# Side-chain swaps in a nanobody against an LtfC/p132/Gp6 beta-sandwich protein

The target was an LtfC/p132/Gp6 beta-sandwich domain-containing protein, possibly a single domain of it. The site lay across several of its strands, their neighbouring loops and a helix.

Target sequence: MTQTIGHQPALQVLRLLDGQDLLHVFKVVGDPIPEGSVVALQILNRDRTFTYGIWPVTDEPEGWTLHIDAADHANIPHGAWFRLSVTYPNEGRFHWIAGPVERNRR

Starting nanobody: QLQLVESGGGLVQAGGSLRLSCTASGSGTDMGWFRQGPGKEREFVAYINSKGTGTYYADSVKGRFTISRDNAKNTLYLQMNSLKSEDTAVYYCAAYVKREGRNTPVWGKGTRVTVSS

Backbone model:
């Protein structure tokens, strides 16, 4: 067995539906994210050589909220890759969540 | 309505440098730079939060480009160094305007950057 050292993101799936906004609330367990942090979702191609976009995730009363309009994700293909990143005020960056983008097929 | 005006584009030789500016008519938003090369989709370049304390870069520009802002002047900057022909594009300023709990980008009209080899 090979053991891995370092921070690894939680593997998740980001599901996109044609014509539908993506709304998701991330709940933080434990200590709150420090003031001055940048929390954002980035969507890239599968090879991670091209970034389709980046969207801020904002601190709302219900939790850290991501909202992407349907028009903003319309060109993102099935099989893209996403990362949810927290960049702390000392410029430490961590990918808390990452994984494939799934888009419905007919 | 927020308005964004980019400037500073032009023709530059490979290996050269260029500084883009974007003046916003409003305040207090997260901002970024995107670009669209000939025959390509618009791609992300760099992002900065409203306070200017956090930044994020596309891998293709990391180490060469620097995003910054001057909030007293409502101006966003992109310092582009070590330019390559692949950096040829129309560069767009974006501001993330909060509407009903969501942050969607509002775009400027763009400024053209051409890198000659």
């Amino acid at each position: 067995m090979t053991q891995t050292i370092g921070h690894q993101p939680a593997l998740q799936v980001l599901r996109l539906l044609d014509g539908q906004d993506l709304l998701h609330v991330f709940k933080v367990v434990g200590d709150p994210i420090p003031e001055g942090s940048v929390v954002a979702l980035q969507i890239l191609n599968r090879d991670r050589t091209f970034t389709y976009g980046i969207w801020p995730v904002t601190d709302e009363p219900e939790g850290w909220t991501l909202h992407i309009d349907a028009a903003d994700h319309a060109n993102i293909p099935h099989g893209a890759w996403f990362r949810l990143s927290v960049t702390y005020p000392n410029e430490g960056r961590f990918h808390w969540i990452a994984g494939p983008v799934e888009r419905n097929r007919r | 309505q927020l308005q964004l005006v980019e400037s500073g584009g032009g023709l530059v030789q490979a290996g050269g440098s260029l500084r883009l500016s974007c003046t916003a008519s409003g305040s207090g938003t997260d901002m970024g730079w995107f670009r669209q090369g000939p025959g390509k989709e618009r791609e992300f370049v760099a992002y900065i939060n409203s306070k200017g304390t956090g930044t994020y870069y596309a891998d293709s520009v990391k180490g060469r480009f620097t995003i910054s802002r001057d909030n007293a002047k409502n101006t966003l900057y992109l310092q582009m160094n070590s330019l390559k022909s692949e950096d040829t594009a129309v560069y767009y300023c974006a501001a993330y305007v909060k509407r009903e709990g969501r942050n969607t980008p509002v775009w400027g009209k763009g400024t053209r950057v051409t890198v000659s080899s």

Structures and binding changes alike were computed, not measured in the lab. Numbering runs sequentially along each chain, without an antibody scheme.

In the starting model, binder F44 made a backbone-to-backbone hydrogen bond with target T51, and binder F44, Y47 and Y56 gathered around target I54. Binder E41 and E43 lay against target F50, while binder K98 and R102 formed salt bridges with target E60 and D69. Each mutant was built on, and compared with, the best nanobody so far, called the reference.

## Y to M at position 96

Swapping Y to M at position 96 ranked worse than the start. Tyrosine had hydrogen-bonded to the backbone of target I54 and rested on P56. Methionine lacks both hydroxyl and ring, a plausible cause, although this mutant could not be placed reliably.

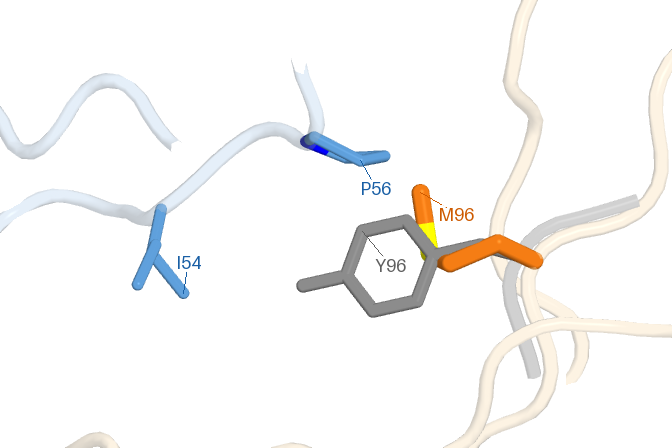
Y to M at position 96 near target I54 and P56, with the old side chain gray, the new one orange and target residues blue. Dashes in these pictures mark polar contacts in a single prediction; the text counts only contacts that most of the models share.

## Y to H at position 47, G to R at 101, T to I at 104

These three swaps together were predicted to be harmful. Binder Y47 had touched target V38 and I54, whereas G101 and T104 only grazed the target. No dependable arrangement emerged, and no single swap could be blamed.

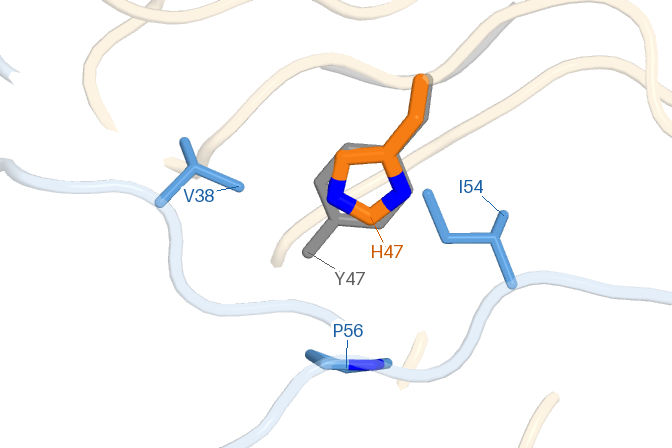
Y to H at position 47, with target V38, I54 and P56.

## Y to W at position 47

Tryptophan at position 47 scored below the reference. Its binding geometry was uncertain, but the larger ring may have fitted poorly where tyrosine met target V38 and I54.

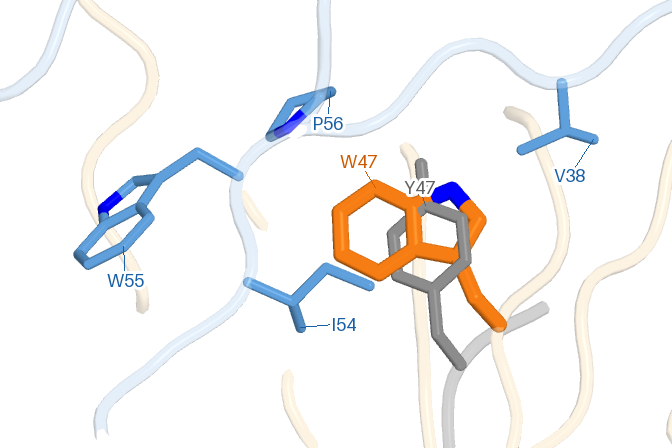
Y to W at position 47, with target V38, I54, W55 and P56.

## T to Y at position 29, N to H at 103, P to Q at 105

This mutant ranked far better and became the reference. Position 29 made no consistent contact before or after. Binder H103 exchanged asparagine's contact with target P56 for T58, and its backbone hydrogen-bonded to target H67. Binder Q105 settled against target D72, which proline had only brushed.

Elsewhere, binder F44 gained target G53, and binder Y56 shifted from target Q42 toward V38 and A40. Removing proline may have freed the loop, but the gain belonged to the swaps as a group.

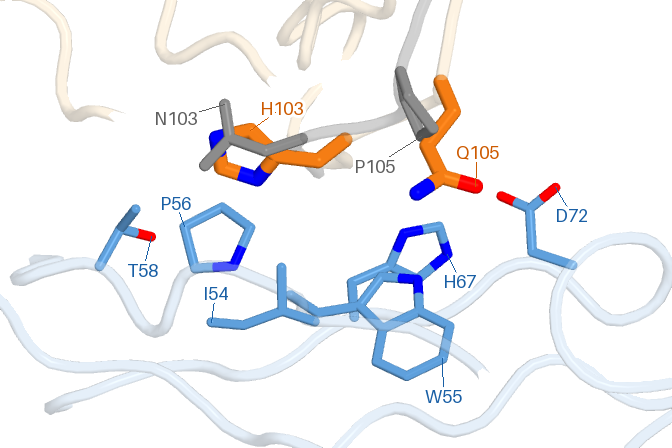
N to H at position 103 and P to Q at 105, with target P56, T58, H67 and D72.

## Q to M at position 105

Methionine here was predicted to be beneficial and was carried forward. It kept the contact with target D72 and added W55, whose aromatic ring probably suited a flexible nonpolar chain better than an amide.

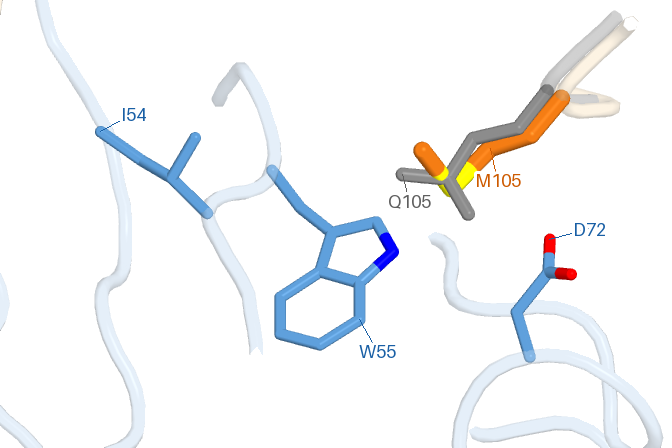
Q to M at position 105, with target I54, W55 and D72.

## S to R at position 50, Y to W at 96, M to Q at 105

The combination scored far below the reference. Position 50 remained without a steady partner. Binder W96 kept the hydrogen bond to target I54 but lost W55, and binder Q105 only skimmed target W55 and D72. Contacts with target G53 also disappeared. Looser packing along this strand may explain the drop.

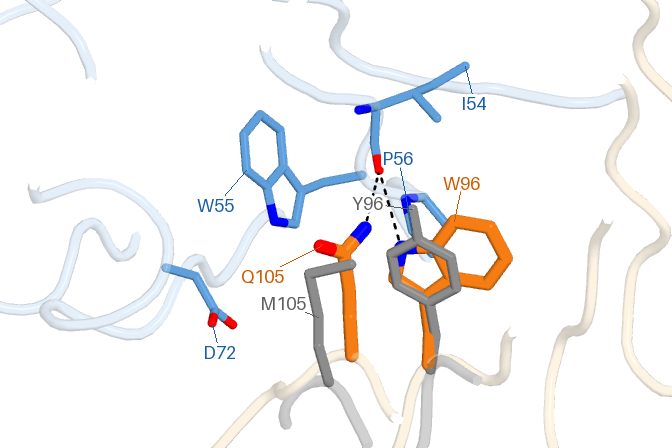
Y to W at position 96 and M to Q at 105, with target I54, W55, P56 and D72.

## Y to R at position 96

Arginine at position 96 was predicted to be strongly deleterious. The reference's tyrosine covered target I54, W55 and P56, a largely nonpolar patch likely to disfavor a charge. The mutant had no reliable placement.

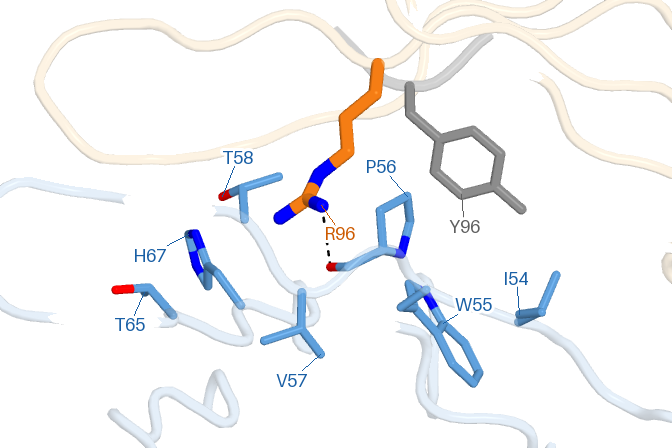
Y to R at position 96, with target I54, W55, P56 and nearby residues.

## Y to F at position 56

This swap was predicted to be neutral and was not kept. Removing the hydroxyl cost hydrogen bonds to target V38, S85 and T87, while the ring stayed against A40, I54, S85 and R93. Either those bonds added little, or a new one from the backbone of binder G101 to target E60 compensated.

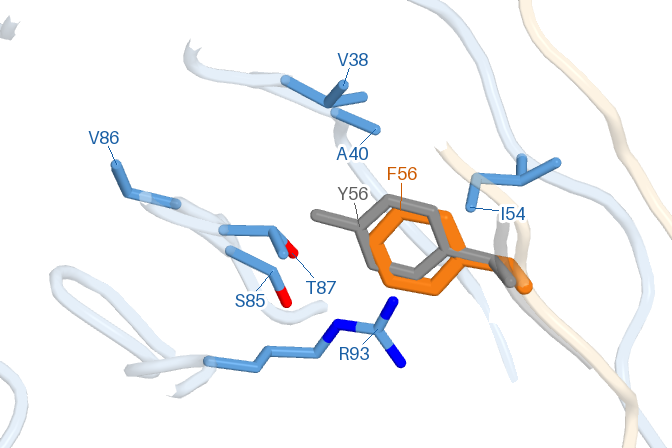
Y to F at position 56, with target V38, A40, I54, S85, T87 and R93.

## Y to V at position 56

Valine ranked level with the reference, so tyrosine stayed. The smaller side chain touched only target I54, while binder Y47 picked up target V38 and binder G101 again bonded to target E60. Many of tyrosine's contacts thus appeared replaceable.

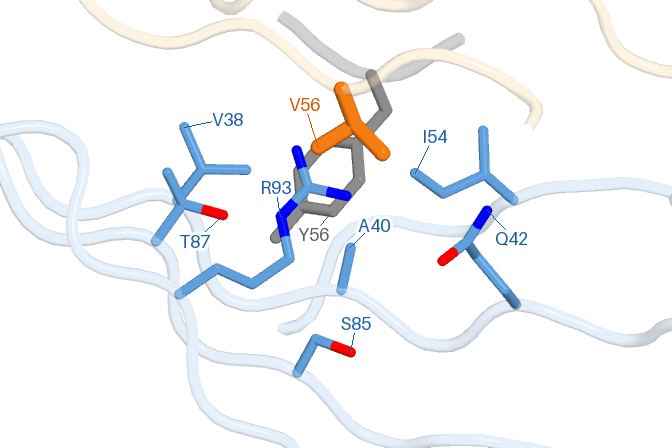
Y to V at position 56, with target V38, A40, I54 and R93.

## Y to F at position 56, Y to M at 96, R to Q at 102

Together these ranked far worse, leaving no trustworthy model of the complex. Binder F56 alone had been harmless and M96 alone harmful, which pointed to position 96. Replacing binder R102, which had leaned on target H67, may also have contributed.

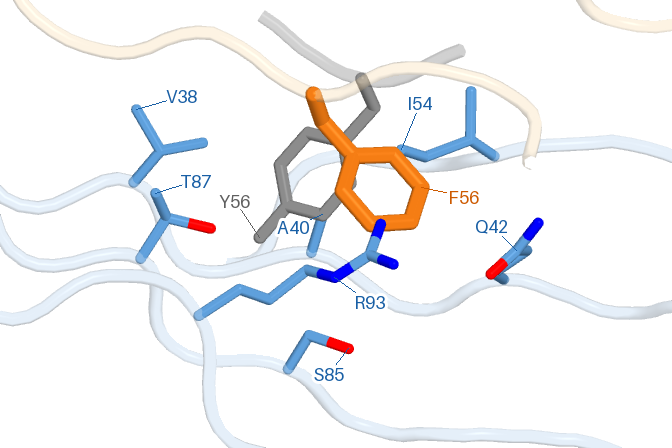
Y to F at position 56, with target A40, Q42, I54 and R93.

## S to R at position 50, K to S at 51, M to P at 105

This trio was predicted to be very harmful. Of the replaced residues, only M105 had steady partners, target W55 and D72. Proline could have removed that packing and constrained the loop, but the new geometry was too uncertain to tell.

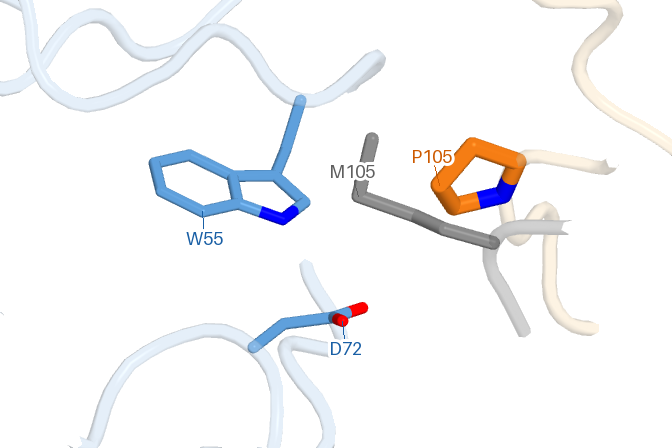
M to P at position 105, with target W55 and D72.

## Y to Q at position 56, Y to A at 96, M to H at 105

The mutant scored far below the reference and could not be positioned with confidence. Alanine is presumably too short to cover target I54 through P56, though the other swaps also replaced interface side chains.

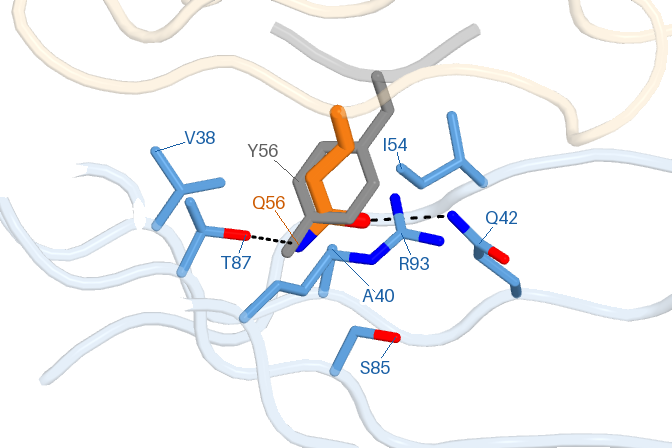
Y to Q at position 56, with target V38, A40, I54 and R93.

## K to M at position 98

Methionine at position 98 was predicted to be harmless, but no improvement, and lysine was retained. A salt bridge with target E60 gave way to packing on P56 and T58, while binder M105 lost target W55. The gains and losses may have cancelled.

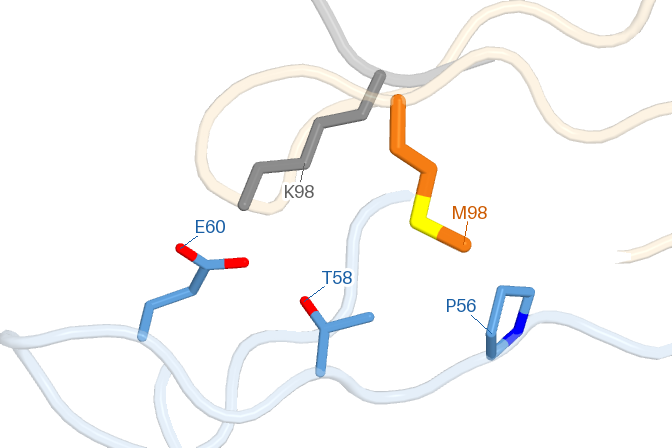
K to M at position 98, with target P56, T58 and E60.

## Y to R at position 47, Y to W at 96, T to D at 104

These swaps ranked far worse. They replaced two tyrosines touching target I54 and put an acid where threonine had grazed target D69. Poor packing and charge repulsion were both possible, but no dependable structure could distinguish them.

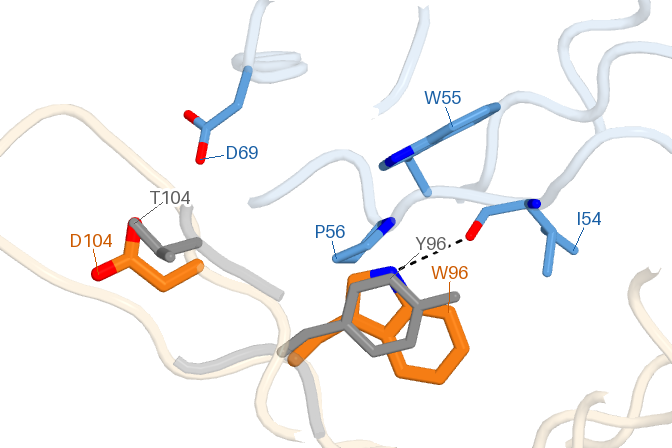
Y to W at position 96 and T to D at 104, with target I54, W55, P56 and D69.

## G to Y at position 54

Tyrosine at binder position 54 scored above the reference and was kept. Glycine had scarcely reached target V38, whereas the ring lay against both V38 and T87. Binder Y56 moved from target V38 and A40 to Q42. Covering more of the sheet probably supplied the gain.

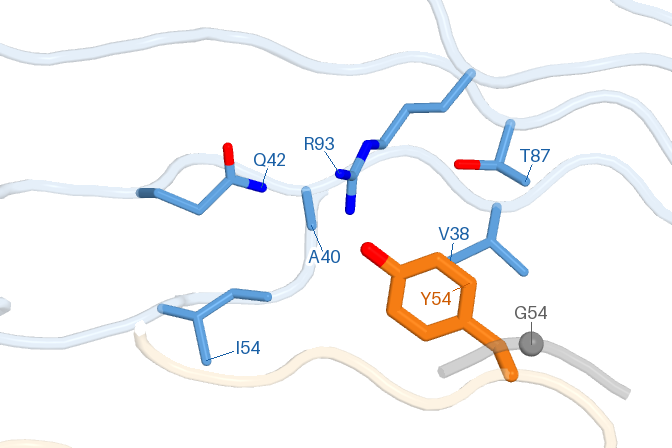
G to Y at position 54, with target V38, A40, Q42 and T87.

## H to N at position 103

Restoring asparagine was predicted to be neutral, and histidine remained. Both bonded to target H67 through their backbone, which may explain the tolerance. This suggested that histidine was not the main source of the earlier three-swap gain.

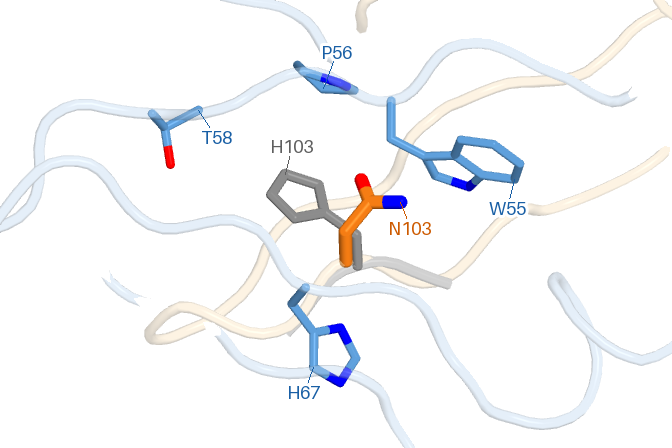
H to N at position 103, with target W55, P56, T58 and H67.

## Y to L at position 96

Leucine ranked worse than the reference. It still touched target P56 but lost I54 and W55, including the backbone hydrogen bond. Binder R102 also lost a salt bridge with target D21. Nonpolar character alone appeared insufficient at position 96.

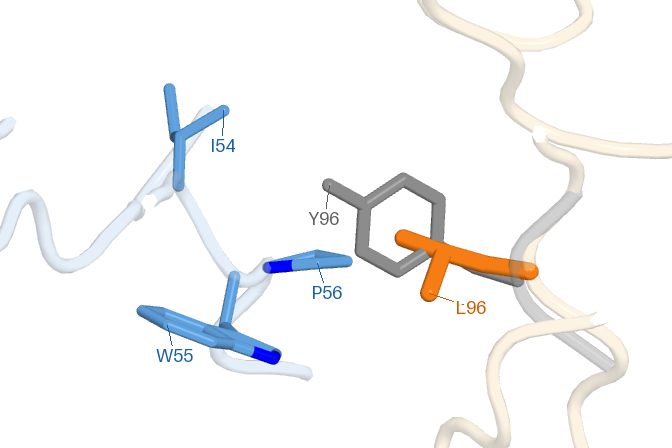
Y to L at position 96, with target I54, W55 and P56.

## The resulting nanobody

The best design carried T to Y at position 29, G to Y at 54, N to H at 103 and P to M at 105. It ranked far better than the start, with a confidently predicted interface.

Final sequence: QLQLVESGGGLVQAGGSLRLSCTASGSGYDMGWFRQGPGKEREFVAYINSKGTYTYYADSVKGRFTISRDNAKNTLYLQMNSLKSEDTAVYYCAAYVKREGRHTMVWGKGTRVTVSS

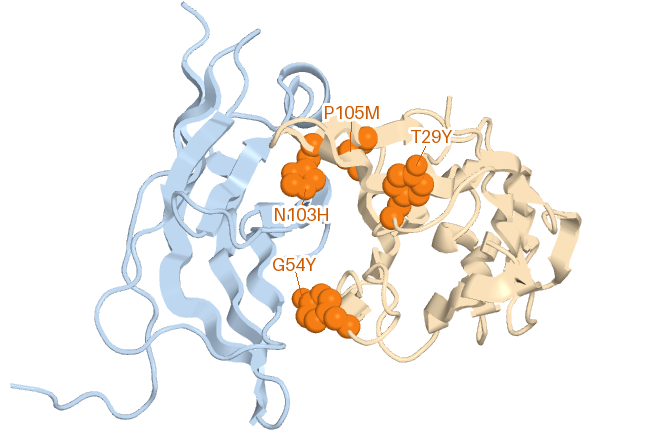
The final complex, with the target pale blue, the binder pale orange and side chains differing from the start as orange spheres.

## What the predictions favored

The predictions favored covering the target strand from G53 to P56. Tyrosine at binder position 96 combined ring packing with a hydrogen bond to that strand's backbone, and every mutant lacking it ranked worse. Binder F34, F44 and Y47 met the same strand, although F34 and F44 were never varied.

Around this core, the predictions favored tyrosine at binder position 54, against target V38 and T87, and methionine at 105, beside target D72, though its contact with target W55 did not persist in the final model. Other binder positions were more forgiving: 56 accepted F or V, 98 accepted M, and 103 accepted N.

For predicted binding, the swaps to avoid were M, L or R at position 96 and W at 47. Proline at 105 and H or R at 47 were also suspect, though only on evidence from combined swaps.